# Designing a minibinder for an archaeal Lrp/AsnC family transcriptional regulator

Target sequence: MNESITAYVLIKTEVGKTDFVLKDILDIPKVSKGTMVTGDYDIVVEIVSDSVDDILSTVAQEIRQIRDVTETKTLIGTKLPSYSPRGNL

Starting binder sequence: DRVAEFLSEGRYEERISDNVVLVVERVKVGDGYVLIVNVRGRITPAESERADEIAQEMMAALLEHAAAQ

Co-folded model of the target and the binder:
């Protein structure tokens, strides 16, 4: 298990509400970065945490609970199963 | 069951309510995976908890499956 895991969350908001949503997002302790973007989503959030469970819970309990959030898409990479930084230890 | 579907198909979709859809995907990249959790629609706290429970189950299964590979 990594000491820290980075995930990205793509967020859609209600029209005209993106700046309010971003303000609420940036108050979340686990959020390391948040920025408005163009395209199909309105905000990209970076979450750094010790565990995937904590990342998923943060999205569910904090991000999705923000007023005017209408969609989230969370992207989390897993460790390669065969990776060993010191394979002869 | 939904875990078996997720692991074999790489995707699981469930309509949580009339207005809320959960999609969980895994994309193989090299020897690992990217987990994608998409929740569409305005969601109540109960629906969000339900979606999180499913996503947590899928992630746990993915980690166990990847370790076995």
């Amino acid at each position: 298990m990594n000491e820290s895991i980075t995930a990205y969350v793509l967020i859609k908001t209600e029209v005209g509400k993106t700046d309010f949503v971003l303000k609420d997002i940036l108050d979340i302790p686990k959020v390391s970065k948040g920025t408005m973007v163009t395209g199909d989503y309105d905000i990209v959030v970076e979450i750094v945490s010790d565990s995937v469970d904590d990342i998923l819970s943060t999205v569910a309990q904090e991000i999705r609970q923000i007023r005017d959030v209408t969609e989230t898409k969370t992207l989390i990479g897993t460790k390669l199963p065969s990776y060993s930084p010191r394979g002869n230890l | 069951d939904r875990v078996a579907e997720f692991l074999s198909e790489g995707r699981y979709e469930e309509r949580i309510s009339d207005n809320v859809v959960l999609v969980v995907e895994r994309v193989k990249v090299g020897d690992g995976y990217v987990l994608i959790v998409n929740v569409r629609g305005r969601i109540t706290p109960a629906e969000s908890e339900r979606a999180d429970e499913i996503a947590q189950e899928m992630m746990a299964a993915l980690l166990e499956h990847a370790a076995a590979q």

The site combines a target strand, T70 to G77, with neighboring loops and a helical surface from V52 to Q65. The binder's third strand pairs with that strand through backbone hydrogen bonds, while its second helix lies against the helical surface.

All structures and binding effects here are computed, not measured. Each round changes the working design, the best binder so far.

## 1. Position 28

Is there any predicted binding benefit from K to R at position 28? No benefit, no harm. Neither positive side chain makes lasting contact with the target from the binder's second strand, and K28 stays.

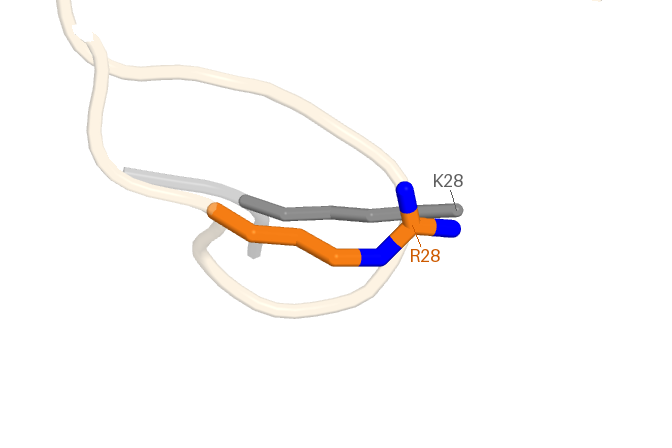
K to R at position 28, old side chain gray and new orange, with no target residue (blue elsewhere) close enough to draw. The close-ups each come from a single predicted structure, whose polar contacts are dashed; the text goes by what most predictions agree on, which may be fewer bonds.

## 2. Positions 1 and 56

Do D to S at position 1 and Q to R at position 56 strengthen binding? Yes, predicted binding improves, and both enter the working design.

Position 1 has no stable target contact. On the second helix, R56 keeps glutamine's contacts with target D53, L56 and S57 and adds a salt bridge to D53. That charge pairing plausibly helps, though the changes are not separated here.

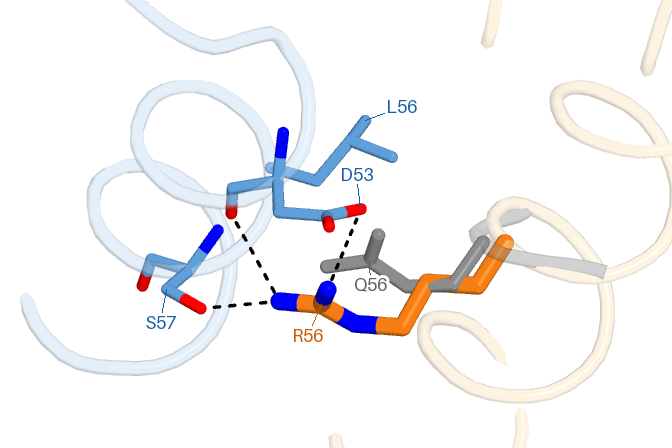
Q to R at position 56, with target D53, L56 and S57.

## 3. Positions 35 and 36

Is L to V at position 35, with I to V at position 36, an improvement or a regression? A large predicted regression, so both are dropped.

Both strand side chains shrink, yet V35 keeps the backbone bond to target I76 and V36 still rests against target K73. The contacts do not explain the loss.

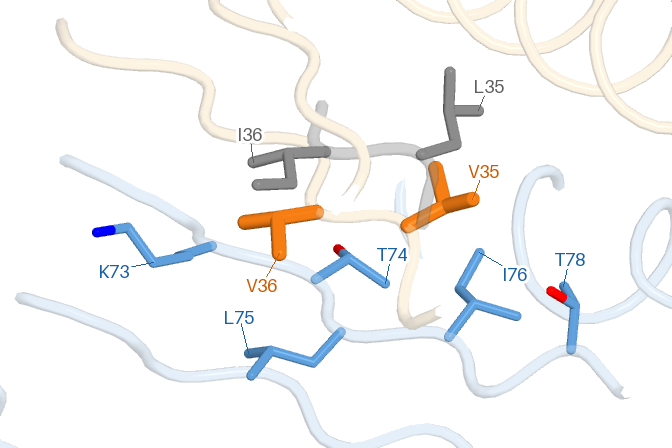
L to V at position 35 and I to V at position 36, with target K73 to I76.

## 4. Positions 39 and 48

Do V to M at position 39 and S to G at position 48 leave the target bound more firmly? No, far less firmly in the prediction, and neither is kept.

On the strand, M39 retains valine's contacts with target R64 and T72. On the helix, G48 loses serine's hydrogen bonds to target R64 and the A60 backbone, and binder R56 also loses hydrogen bonds. Either the missing hydroxyl or methionine's bulk could be responsible.

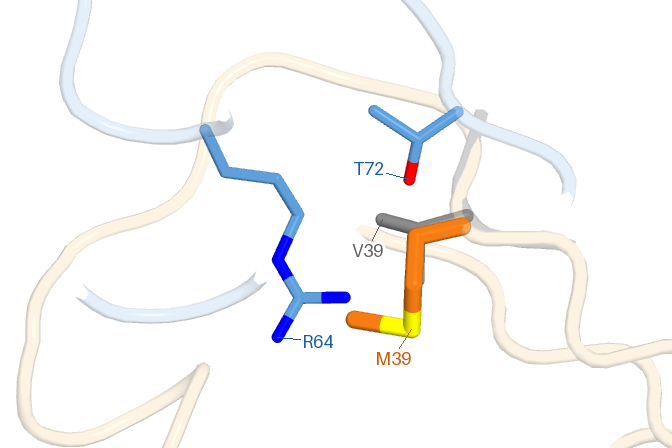
V to M at position 39, with target R64 and T72.

## 5. Position 66

Does A to Q at position 66 outperform the working design? It does in the prediction, and Q66 is carried forward.

Near the helix's end, alanine only grazes target K79. The longer, polar glutamine hydrogen-bonds to target T78, which probably secures this edge of the interface.

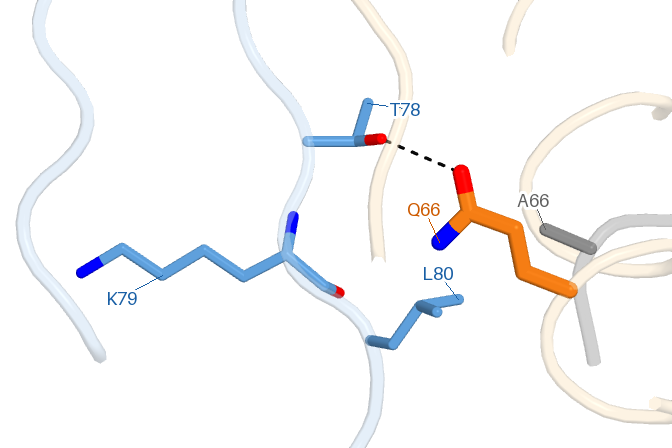
A to Q at position 66, with target T78, K79 and L80.

## 6. Position 39

Does any benefit come from V to Y at position 39? None. It is a large predicted liability, so V39 stays.

Y39 still contacts target R64 and T72, but binder R42 loses its salt bridge to target D68, and packing against target A60 and Q65 is lost. The aromatic ring may be too big to fit without disturbing its neighbors.

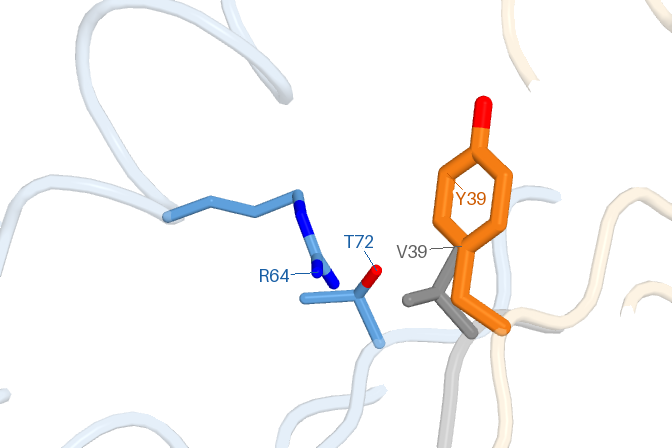
V to Y at position 39, with target R64 and T72.

## 7. Positions 33 and 56

Do Y to K at position 33 and R to N at position 56 strengthen binding? No, predicted binding gets much weaker, and both are discarded.

K33 preserves the strand's hydrogen bonds to target T78. The short, neutral N56 scarcely reaches target D53 and L56, giving up arginine's salt bridge and hydrogen bonds. Lost reach is a likely cause, although removing the tyrosine ring may also matter.

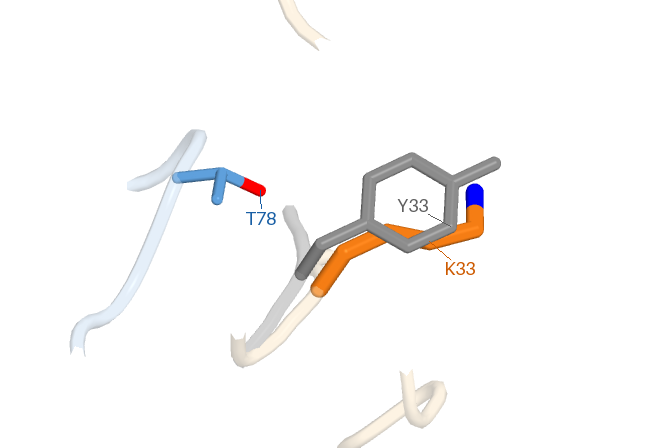
Y to K at position 33, with target T78.

## 8. Positions 25 and 43

Is E to R at position 25, with I to V at position 43, an improvement or a regression? A predicted improvement, and both join the working design.

Position 25, on the second strand, has no lasting target contact either way. In the loop, V43 leans on target R64 as isoleucine does. Binder L62 gains contact with target T78 while binder P45 leaves target Q65, but nothing singles out either change.

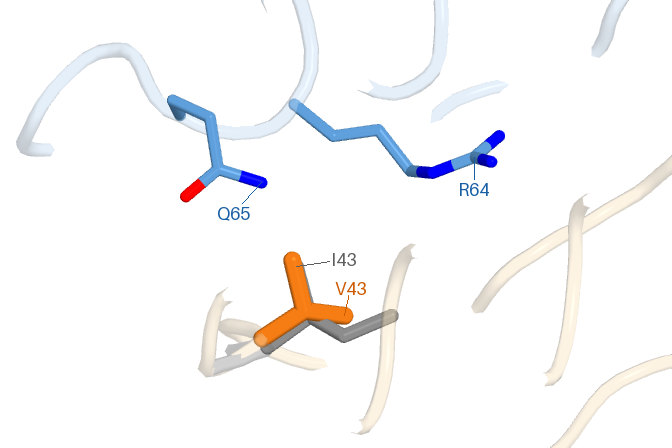
I to V at position 43, with target R64 and Q65.

## 9. Positions 34 and 39

Is the target held more firmly with V to S at position 34 and V to I at position 39? No, the modelled hold is far weaker, so both valines stay.

S34 trades nonpolar packing against target L75 and L80 for a hydrogen bond to the target I76 backbone, and binder Y33 loses its bonds to target T78. I39 keeps valine's contacts. The strand may loosen without its hydrophobic support, though extra bulk at 39 could contribute.

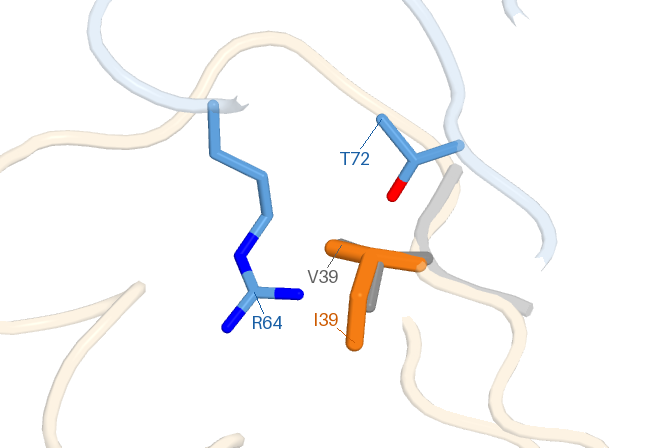
V to I at position 39, with target R64 and T72.

## 10. Positions 35 and 48

Does L to Y at position 35, with S to Q at position 48, outperform the working design? No, it is predicted to fall far short and is set aside.

Y35 keeps the backbone bond to target I76. Q48 still bonds to target R64 but loses serine's bonds to target A60 and Q65. Binder V43, M59 and L62 also lose packing, suggesting that one or both larger side chains crowd the interface.

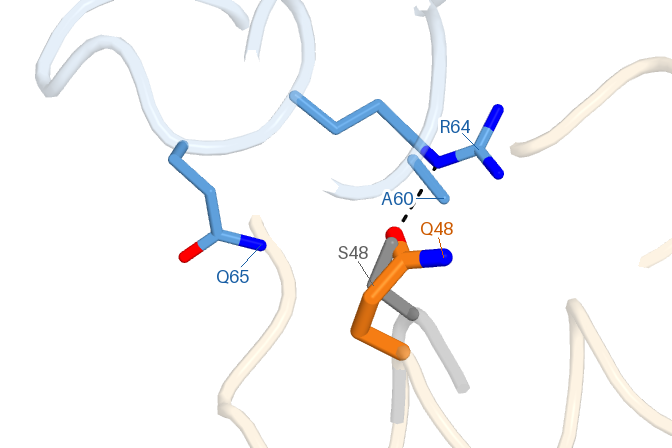
S to Q at position 48, with target A60, R64 and Q65.

## 11. Position 36

Is anything gained from I to M at position 36? No benefit or harm is predicted, and I36 stays. Flexible methionine touches target L75 as well as K73, so an added contact need not mean a better design.

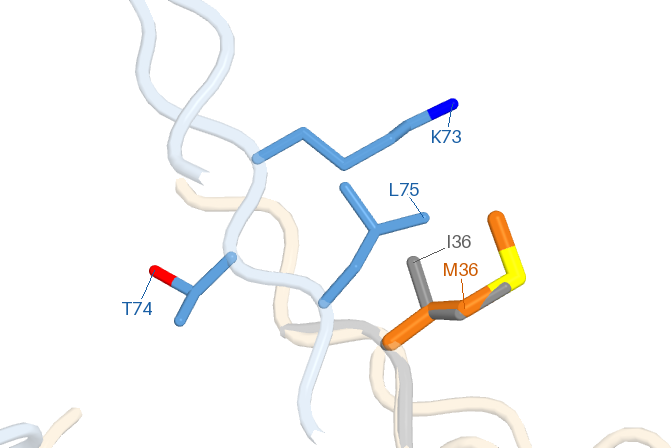
I to M at position 36, with target K73, T74 and L75.

## 12. Positions 33 and 66

Do Y to F at position 33 and Q to E at position 66 strengthen binding? No, computed binding stays about the same, and neither is adopted.

F33 keeps the backbone pairing with target T78 and packs against it, while E66 loses glutamine's hydrogen bond to that residue. Binder L62 and L63 also lose touch with it. These effects may be small or may offset each other.

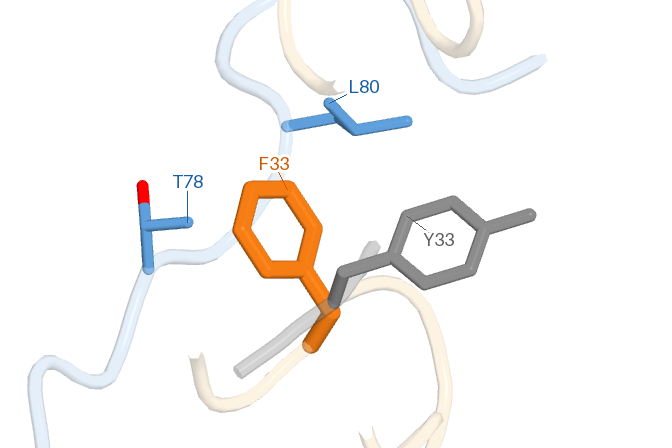
Y to F at position 33, with target T78 and L80.

## 13. Positions 39 and 48

Is V to M at position 39, with S to V at position 48, an improvement or a regression? A large predicted regression, leaving the working design unchanged.

The variant cannot be placed reliably on the target, so its contacts are unknown. As in round 4, it enlarges position 39 and removes the hydroxyl at 48, which may spoil the fit around target R64.

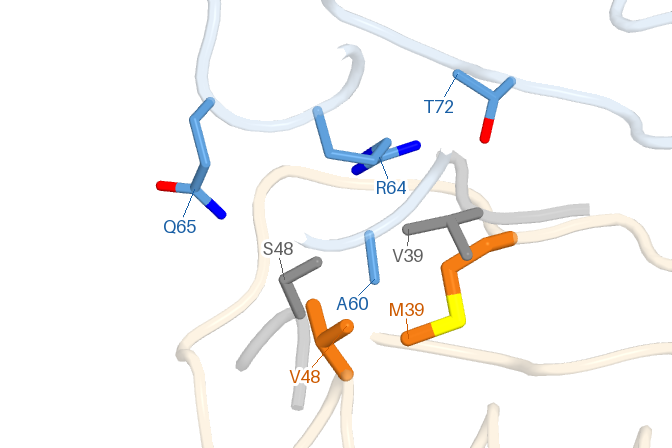
V to M at position 39 and S to V at position 48, with target A60, R64, Q65 and T72.

## 14. Positions 36 and 38

Do I to V at position 36 and N to D at position 38 leave the target bound more firmly? No, about as firmly in the prediction, and neither is kept.

Both residues still lie against target K73. D38 loses asparagine's hydrogen bonds to target E71 and T72 and brings a like charge near E71, perhaps offset by the positive K73. Tolerance of V36 here hints that position 35 drives the loss in round 3.

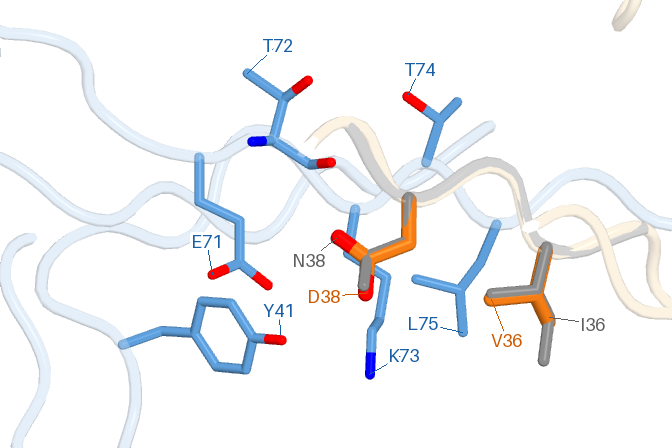
I to V at position 36 and N to D at position 38, with target E71 to L75.

## 15. Positions 38 and 39

Does N to R at position 38, with V to F at position 39, outperform the working design? No, it is predicted to do far worse and is dropped.

No dependable binding arrangement emerges to compare with the original strand contacts. A ring at 39 echoes round 6, though arginine may share the blame.

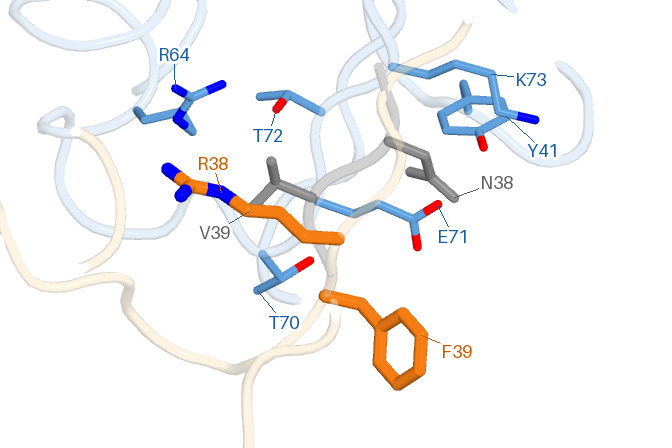
N to R at position 38 and V to F at position 39, laid onto the earlier pose, with target R64 and T70 to K73.

## 16. Position 56

Is there any benefit from R back to Q at position 56? No predicted benefit and no harm, so R56 stays.

Glutamine loses the salt bridge but keeps contacts with target D53, L56 and S57. Reach and hydrogen bonding therefore seem more important than charge, which cautions against crediting the salt bridge for round 2.

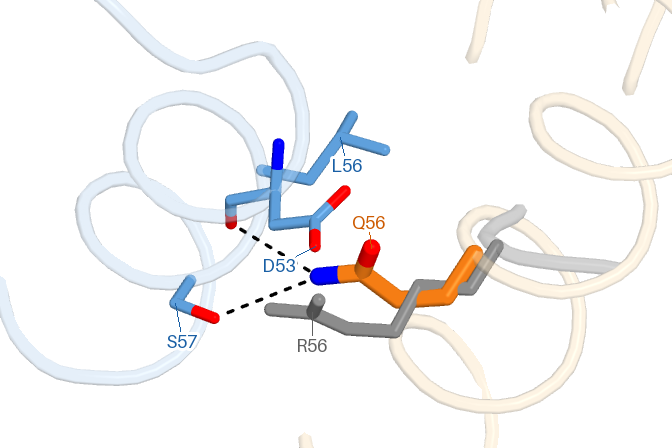
R to Q at position 56, with target D53, L56 and S57.

## 17. Positions 40 and 42

Do R to Q at position 40 and R to M at position 42 strengthen binding? No, expected binding is similar, and both arginines remain.

Q40 on the strand still meets target E71, and M42 in the loop still meets target T70. The salt bridges to target E14 and D68 vanish, so they appear dispensable in this pairing.

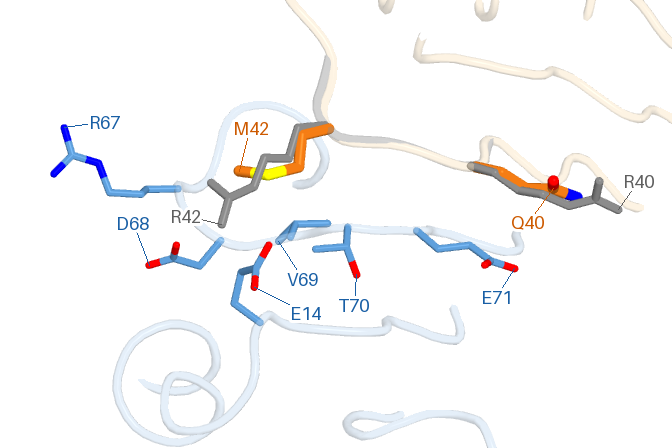
R to Q at position 40 and R to M at position 42, with target E14, D68, T70 and E71.

## 18. Position 55

Is A to T at position 55 an improvement or a regression? Neither; it is predicted to perform on par, and A55 stays. The larger threonine reaches from the helix to target L56, which alanine only brushes, without evident advantage.

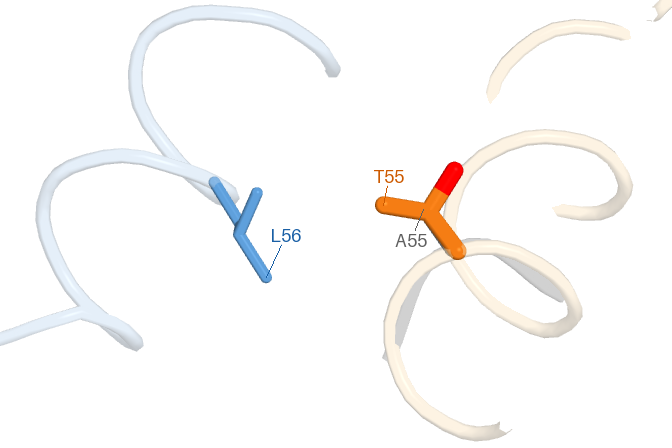
A to T at position 55, with target L56.

## 19. Positions 42 and 62

Is the target held more firmly with R to D at position 42 and L to R at position 62? No, far less firmly in the prediction, and both are rejected.

D42 gives up the salt bridges and puts a negative charge near target E14. R62 loses leucine's packing against target T78, and binder M59, L63 and Q66 lose contacts too. Repulsion, a loosened helix end, or both could explain the result.

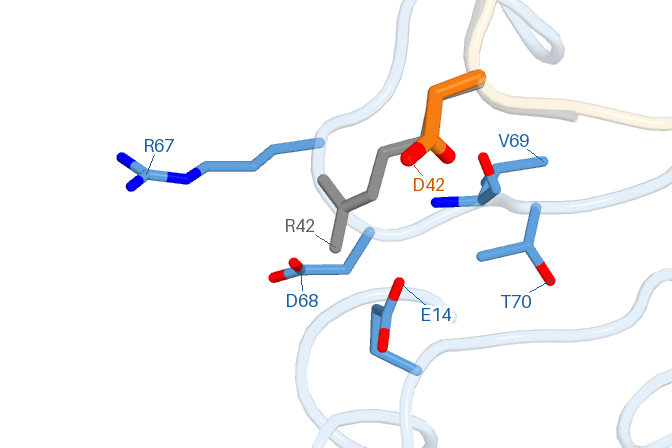
R to D at position 42, with target E14, D68 and T70.

## The resulting design

The best design comes from round 8: SRVAEFLSEGRYEERISDNVVLVVRRVKVGDGYVLIVNVRGRVTPAESERADEIAREMMAALLEHQAAQ

It carries S1, R25, V43, R56 and Q66, and is predicted to bind far better than the start, with a confidently modelled interface.

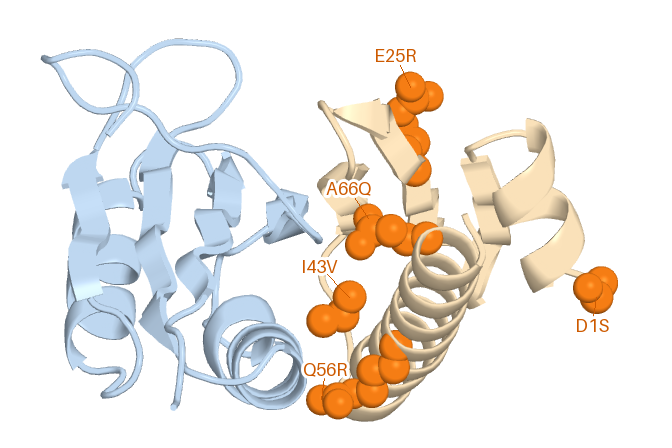
The final complex, target pale blue and binder pale orange, with changed side chains as orange spheres.

## What this target wants

The predictions favor backbone pairing from binder positions 33 to 41 along target T70 to T78. They favor compact valine at 39: every larger replacement fares much worse, though only tyrosine is tested alone. Paired changes suggest keeping an aromatic residue at 33 and nonpolar V34 and L35, while position 36 accepts several nonpolar side chains.

On the helix, the favored pattern is a small hydrogen-bonding serine at 48 beside target R64, a long polar R or Q at 56 beside target D53 and S57, and glutamine over alanine at 66. Nonpolar M59, L62 and L63 supply packing.

The predictions argue against bulk at 39 and, less certainly because the changes come in pairs, against replacing S48, shortening 56, or placing an acid at 42 or a charge at 62.